# Nanobody variants against a Knr4/Smi1-like domain-containing protein

Target, a Knr4/Smi1-like domain-containing protein from Pseudomonadota: MDIKRLNVNFGGTPSPGYQGGDAAINDVAALVHSALPSSYIDFIKEADGGHPEIGSFAPVGGDAGNLFDIDLFYSFGDSRGTNIKAALARWGSILGQNALPIGRDGGGNQIYIDLTNGGQSVWIFLHDEENHRLKIANDFEAFIGLLQENPDFI

Starting nanobody, numbered sequentially along the chain: EVQLLESGGGEVQPGGSLRLSCAASGFTLSDYIMSWYRQAPGKQREWVSTIYARGSTFYAESVKGRFTISRDNAKNTLYLQMSSLRAEDTAVYYCARKKSYGLRFKNVDLVGVWGQGTLVTVKP

Computed backbone of the complex, before any changes:
């Protein structure tokens, strides 16, 4: 994964990698009733949460005239309300017991990994569209690979 | 019922300032992408500024450095502070709630809810 190209940051400061032990990772895995994908763990160890400067995507089957962005990745080590456990507390019952929230877009939609039946697909949950869910990618590595600049900012 | 009600428009001299307000009801403003658009006589409605749910702000090039979008979550109210106003800023200004998936700001079809508009006139 080319994580460096995303420039994941907190207020312009490059996000540090997660330096904590396995306890927080194991807690989240228990809460979602599944092992976390290794590619996602590798990402967090390089950049633990924050805003990616390159984060736009088109979901599978989405309107060609519409893009989404990932505005914020959730973190394991950040206590400033961007923490993944806080996102699980707010969204877990809505997303489902095997859903790992990994971030949100500019409109508060939840980006998550669907871990149902050992899957690893990445989805966006549209919170004001009658629980509409759109698939983004087959796994987290593919999701990172498809992120692009938002054309409205070029 | 979801509603957006703009106020604060009026006549102003070139170089002057105005602050537009948009009172939101029926939803929590900070859970959505909120935007300002404007429509000058004889022109298409154009994007002016956007604020994300977490507070990040974005501006059209023509207003960058002169306009500031902000919000007061306690009052559920969106603002547009306009400074250094020019004749080309004359327009009806619209508060807008974007569709939850509508991140292409220039695409007006991705607006979910429009306000009624408030007229800003910058005298020649």
């Amino acid at each position: 994964m080319d994580i460096k190209r995303l420039n994941v940051n907190f207020g312009g400061t490059p996000s540090p990698g997660y330096q904590g032990g396995d306890a927080a990772i194991n807690d989240v895995a228990a809460l979602v009733h599944s092992a976390l994908p290794s590619s996602y763990i590798d990402f967090i160890k390089e950049a633990d949460g924050g805003h990616p400067e390159i984060g736009s995507f088109a979901p599978v089957g989405g309107d060609a005239g519409n893009l989404f962005d990932i505005d914020l990745f959730y973190s394991f080590g950040d206590s400033r309300g961007t923490n993944i456990k806080a996102a699980l507390a707010r969204w877990g019952s809505i997303l489902g017991q095997n859903a790992l929230p990994i971030g949100r877009d500019g409109g508060g939609n939840q980006i998550y990994i669907d871990l149902t039946n050992g899957g690893q697909s990445v989805w966006i949950f549209l919170h004001d569209e009658e629980n509409h869910r759109l698939k983004i990618a087959n796994d987290f590595e593919a999701f990172i690979g498809l992120l692009q600049e938002n054309p409205d900012f070029i | 019922e979801v509603q957006l009600l703009e106020s604060g428009g009026g006549e102003v001299q070139p170089g002057g300032s105005l602050r537009l307000s948009c009172a939101a009801s029926g939803f929590t403003l900070s859970d959505y992408i909120m935007s300002w658009y404007r429509q000058a006589p004889g022109k298409q409605r154009e994007w002016v500024s956007t604020i994300y749910a977490r507070g990040s702000t974005f501006y059209a090039e023509s207003v960058k450095g002169r306009f500031t979008i902000s919000r007061d979550n306690a009052k559920n109210t969106l603002y547009l502070q306009m400074s250094s106003l020019r004749a080309e800023d004359t327009a009806v200004y619209y508060c807008a709630r974007k569709k939850s998936y509508g991140l292409r700001f220039k695409n007006v079809d991705l607006v979910g809810v429009w306000g009624q508009g408030t007229l800003v006139t910058v005298k020649p």

All structures and outcomes here come from computed predictions of the interface, and none is measured.

1. F58Y is expected to leave the complex about as strong as that of the starting design. In CDR2, the binder's F58 rests against target F153, and tyrosine keeps this aromatic pairing without finding a partner for its hydroxyl. Elsewhere, binder Y101 gains a contact with target N66, and binder L103 gains one with target L67, to no clear benefit. The starting design remains the current lead.

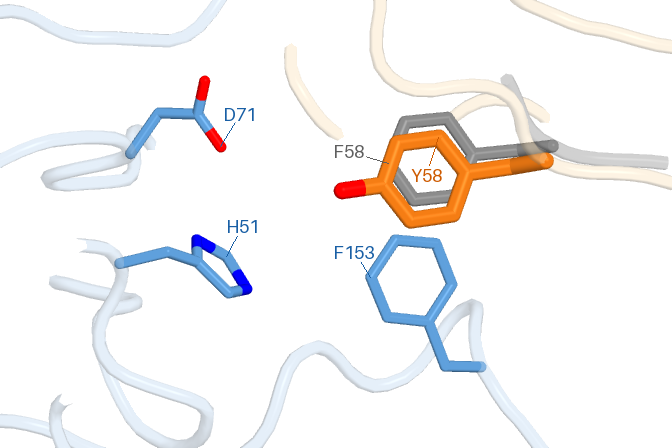
F58Y, with the old side chain in gray, the new one in orange, and target H51, D71 and F153 in blue. Here and below, any dashes link polar atoms that lie close in one sampled model; the text follows the consensus of the predictions, so the two can differ.

2. Binding-wise, the variant with Y52W and F58D is predicted to be impaired. In CDR2 of the current lead, Y52 hydrogen-bonds to target D69 and lies against D69, D71 and G106, while binder F58 meets target F153. The variant cannot be placed reliably on the target, so its contacts are unknown. Tryptophan lacks the tyrosine hydroxyl, and aspartate replaces a hydrophobic ring with a charge. Either could be responsible, and neither mutation is kept.

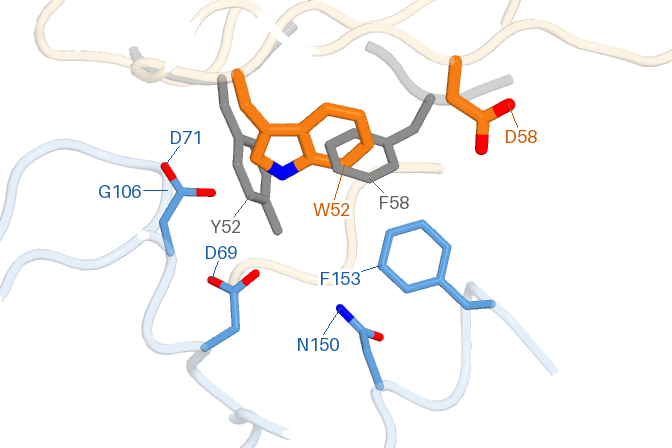
Y52W and F58D, with target D69, D71, G106, N150 and F153.

3. Taken on its own, S100W appears to disfavor binding in the model. The binder's S100, in CDR3, hydrogen-bonds to target D128 and, through its backbone, to target N109. No dependable bound structure emerges with tryptophan. A large indole probably fits poorly where a small hydroxyl meets a carboxylate, and serine stays.

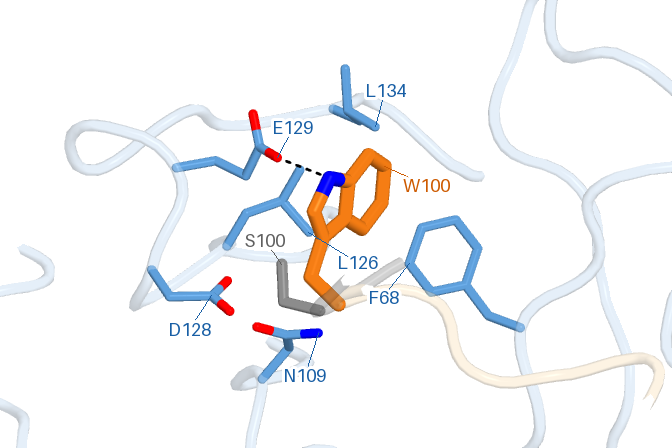
S100W among target F68, N109, L126, D128 and E129.

4. Together, Y32Q and Y101W are predicted to make the nanobody bind the target worse. Y32 in CDR1 normally leans on target H127 and D128. Y101 in CDR3 contacts target F68, L126 and E129, and its backbone bonds to target N66. The variant's placement is uncertain, so the cost of losing one ring cannot be separated from that of enlarging the other. The current lead is unchanged.

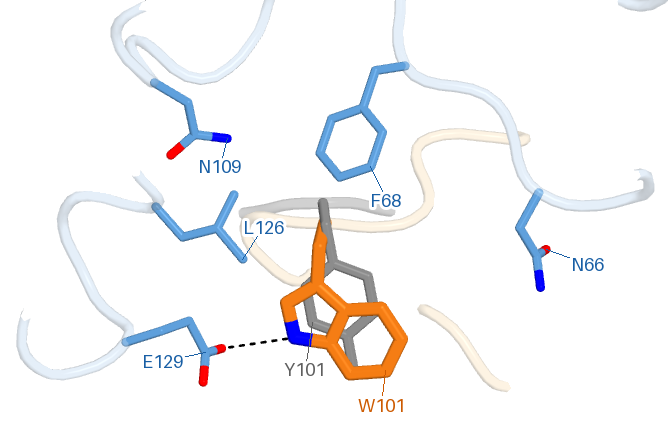
Y101W, with target N66, F68, N109, L126 and E129.

5. Where Y52K and S100D are made, the binder's predicted affinity slips. Both mutations replace a hydroxyl-bearing residue bonded to a target aspartate, D69 for Y52 and D128 for S100. The model gives no trustworthy arrangement for the new side chains. Binder D100 might be repelled by target D128 and E129, and lysine, although suitably charged, cannot reproduce a flat ring. The pair is dropped with neither effect isolated.

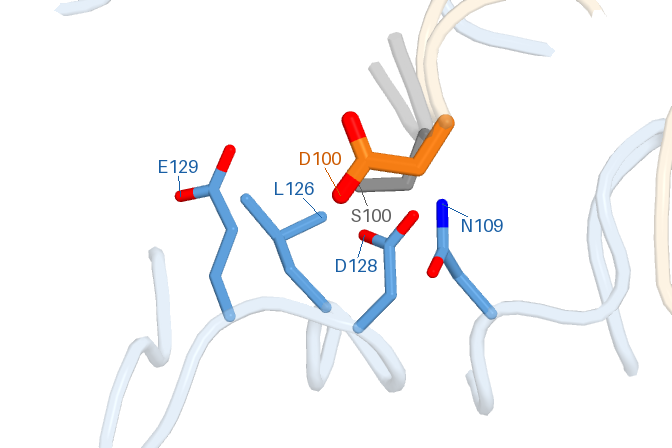
S100D beside target N109, L126, D128 and E129.

6. A53Q with L103R is expected to weaken the complex. A53 in CDR2 sits against target G107 and shares a backbone-to-backbone hydrogen bond with target G106, an approach that may leave little room for glutamine. L103 in CDR3 lies on target F68 and D69, with a backbone bond to N66, and a long, charged arginine may suit that spot less well. Without a reliable model of the complex, both explanations are tentative. Neither mutation is retained.

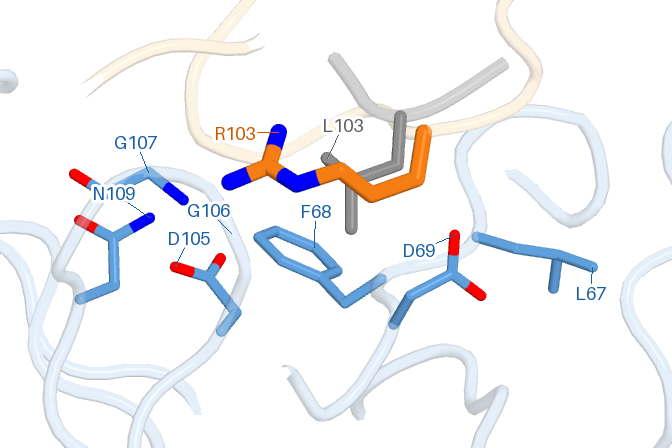
L103R, with target L67, F68, D69, D105, G106, G107 and N109.

7. In predicted binding, the variant with S56R and L103V is greatly improved. S56 in CDR2 only grazes target D71, whereas arginine forms a salt bridge with it and also lies against and hydrogen-bonds to target H51. In CDR3, V103 keeps the contacts with target F68 and D69, adds L67, and moves its backbone bond from target N66 to N150. Binder Y101 trades its backbone bond to target N66 for packing, and binder K106 reaches target D152. The new charge pair is a plausible source of the gain, but the CDR3 adjustment may also contribute. This variant becomes the current lead.

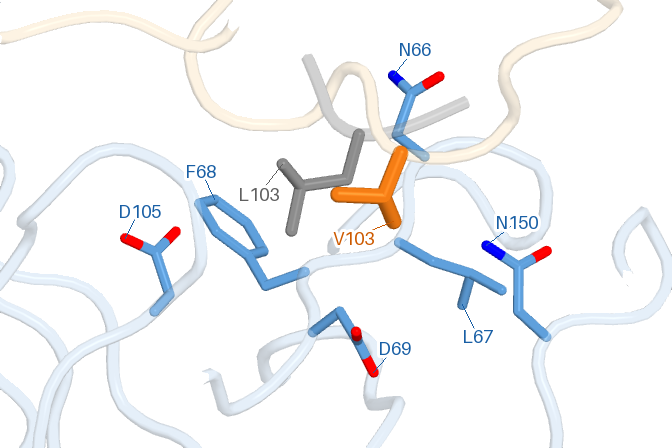
L103V, with target N66, L67, F68, D69, D105 and N150.

8. By itself, Y101H appears to disfavor binding in the prediction. In the current lead, Y101 rests on target N66 and F68. Histidine keeps the F68 contact and makes a backbone bond to N66, while binder L110 now touches N66. A more polar ring may be a poorer neighbor for F68, though the contacts do not clearly explain the loss. The mutation is set aside.

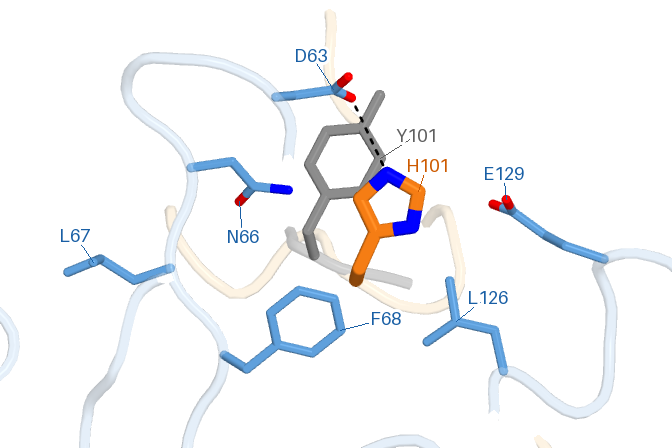
Y101H near target N66, L67, F68, L126 and E129.

9. I33F is predicted to make the nanobody bind far worse. Both side chains at this CDR1 position lie on target G106 and G107. The variant even adds hydrogen bonds, from binder V103 to the backbone of target L67 and from binder R104 to that of target A64, so the contacts alone do not account for the drop. Glycines present bare backbone, which may accommodate isoleucine more easily than a rigid, larger ring. I33 stays.

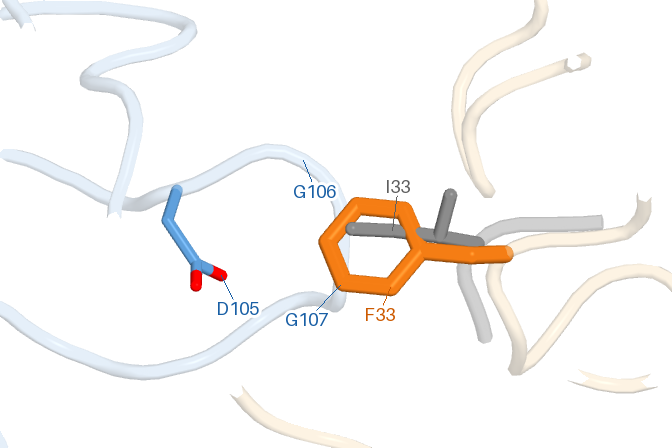
I33F facing target D105, G106 and G107.

10. Where D31Y and R56D are made, computed affinity falls sharply. D31 in CDR1 bonds through its backbone to target H127, and binder R56 engages target H51 and D71. The variant has no well-defined binding mode. Reversing the charge at position 56 would put a carboxylate near D71 in place of a salt bridge, a likely penalty, but the bulkier residue at 31 may matter too. Both mutations are discarded.

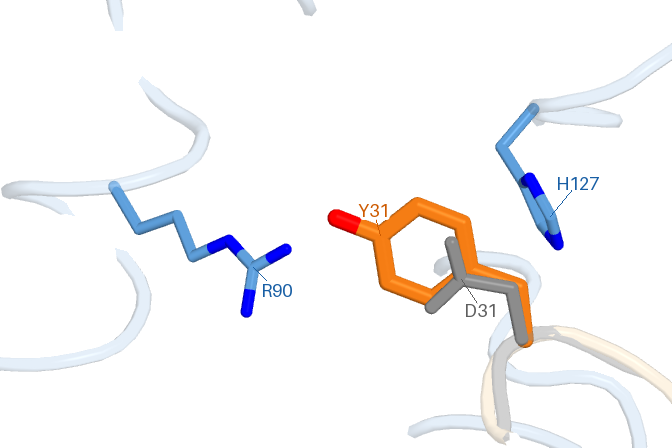
D31Y, with the variant laid onto the earlier design's pose, beside target R90 and H127.

11. F58L is expected to weaken the complex severely. Leucine still touches target F153, and binder V103 gains a backbone bond with target L67. Since the contact survives, the loss probably reflects its quality: a branched aliphatic side chain offers F153 less flat surface than an aromatic ring does. The current lead stands.

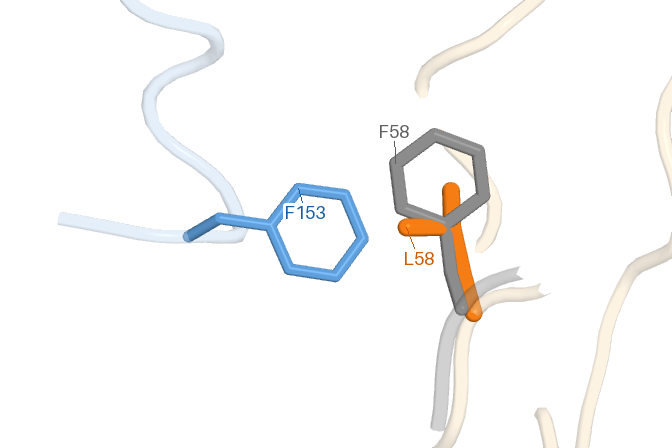
F58L next to target F153.

12. Binding-wise, the Y52N variant is modelled as heavily impaired. Asparagine retains only the contact with target G106, giving up the hydrogen bond to D69 and the packing on D69 and D71. Other loops are affected too. Binder D31 and S100 lose their bonds to target H127 and D128, respectively, and binder Y101 leaves target N66. New CDR3 contacts with target G65, N66 and L67 do not compensate. This suggests that Y52 helps seat the whole binding surface, and it is retained.

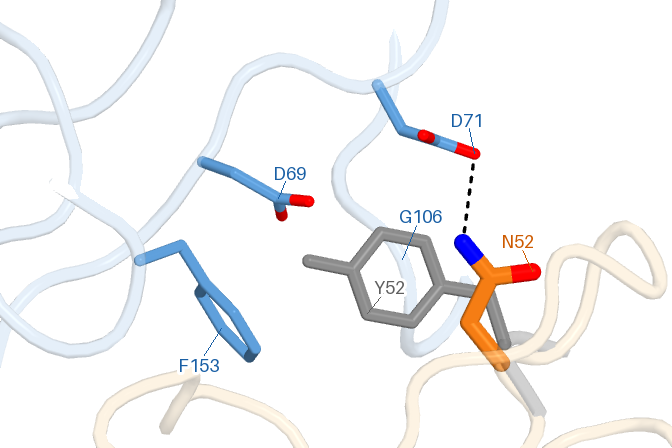
Y52N, with target D69, D71, G106 and F153.

13. Taken on its own, Y101V appears roughly binding-neutral in the model. Tyrosine's packing on target N66 and F68 gives way to glancing contact with N66, F68, L126 and E129. Binder V103 meanwhile exchanges its backbone bond to target N150 for one to L67. The ring at 101 therefore seems to add little overall. The current lead does not change.

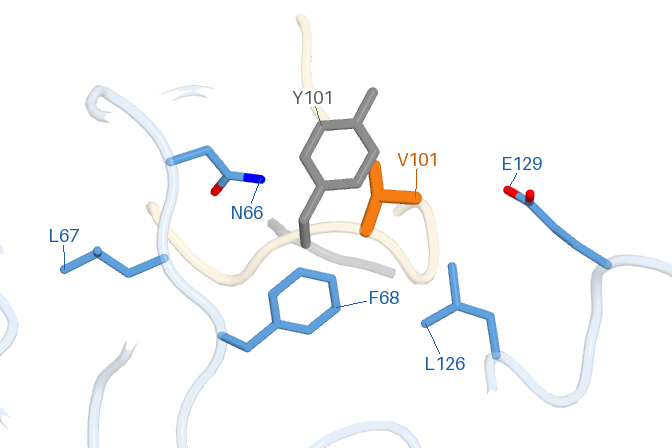
Y101V among target N66, L67, F68, L126 and E129.

14. R56Y is predicted to make the nanobody bind less well. Tyrosine still lies against target H51, but the hydrogen bond to H51 and the salt bridge to target D71 both disappear. Packing alone apparently cannot replace a positively charged donor here, so R56 is kept.

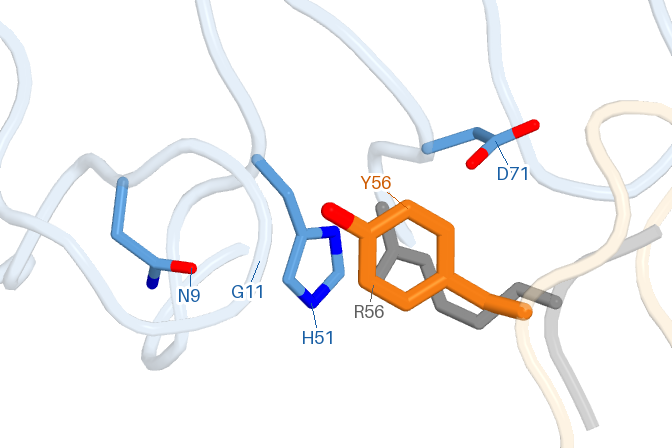
R56Y, with target N9, G11, H51 and D71.

15. Where F58Y is made in the current lead, predicted affinity climbs. Either ring rests on target F153 and no new contact appears, so the contacts leave the gain unexplained. The same mutation is about neutral in variant 1, which suggests that its value depends on the background, now containing R56 and V103. This variant becomes the current lead.

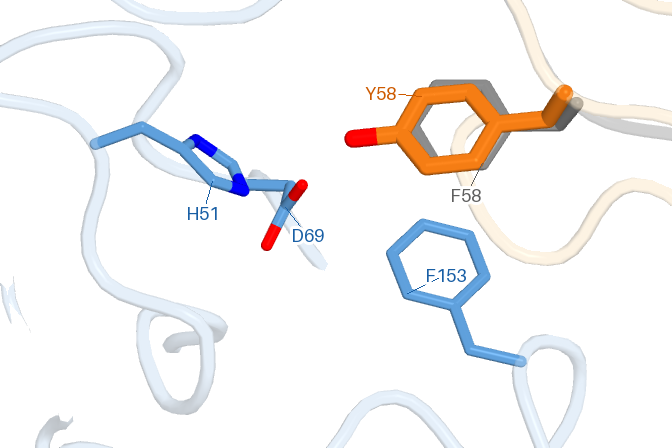
F58Y, with target H51, D69 and F153.

16. R56L is expected to weaken the complex greatly. Like tyrosine, leucine keeps contact with target H51 but forms neither the hydrogen bond to it nor the salt bridge with target D71. Binder R54 settles against target D71 and L72, and binder V103 gains a backbone bond to target L67, without making up the difference. This again points to a need for arginine's charge and hydrogen bonding, and the mutation is dropped.

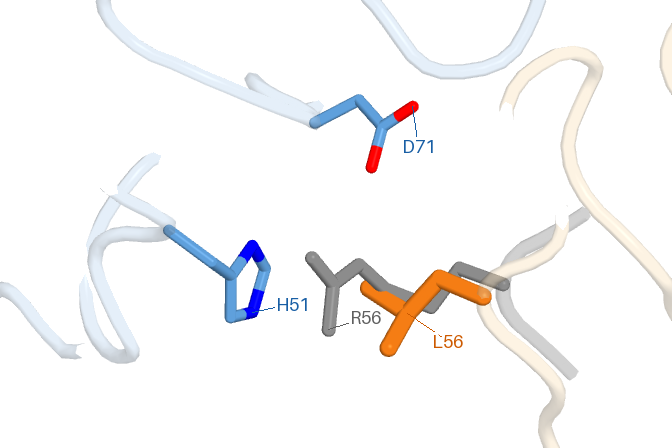
R56L beside target H51 and D71.

17. In predicted binding, the Y101G variant is improved. Glycine gives up tyrosine's packing on target N66 and F68 and only skims that surface, but its CDR3 neighbors move in. Binder S100 and G102 each gain a backbone hydrogen bond to target N66, and S100 now touches target F68. Because histidine is predicted to be worse and valine neutral, smaller size alone is an unlikely explanation. Glycine's backbone freedom may instead let the loop settle closer. The mutation is kept.

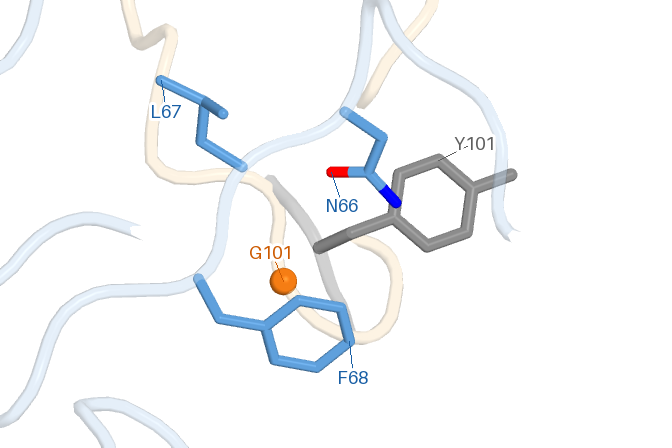
Y101G, with target N66, L67 and F68.

The best design overall is variant 17, which carries S56R, F58Y, Y101G and L103V. It is predicted to bind far better than the starting design, and its interface is modelled with confidence.

Final sequence: EVQLLESGGGEVQPGGSLRLSCAASGFTLSDYIMSWYRQAPGKQREWVSTIYARGRTYYAESVKGRFTISRDNAKNTLYLQMSSLRAEDTAVYYCARKKSGGVRFKNVDLVGVWGQGTLVTVKP

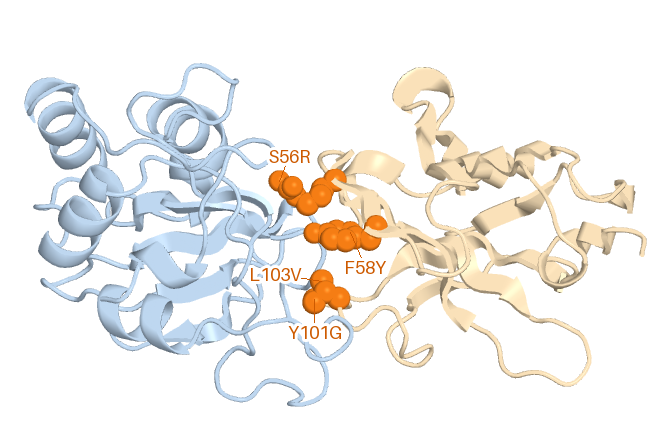
The whole final complex, with the target in pale blue, the binder in pale orange, and side chains that differ from the start as orange spheres.

Against this target, the predictions favor a CDR2 that matches the acidic patch at target D69 and D71. That means tyrosine at binder position 52, to cover the patch and bond to D69, and arginine at 56, to pair with D71 and bond to target H51. Binder position 58 favors an aromatic ring, preferably tyrosine once R56 and V103 are present, although in the final model it is binder W47 and F105 that rest on target F153. Binder I33 and A53 supply compact aliphatic side chains against target G106 and G107.

In CDR3, the predictions favor small residues that bring the backbone close to target N66, L67 and F68. Serine at 100 also bonds to target D128 and E129, glycine suits 101, and valine at 103 lies on target L67, F68 and D69, though its own contribution is never isolated. Binder R104 adds a salt bridge to target D152. The changes to avoid, on these predictions, are large rings at binder positions 33 and 100, loss of the tyrosine at 52, uncharged or acidic replacements at 56, a non-aromatic residue at 58, and histidine at 101.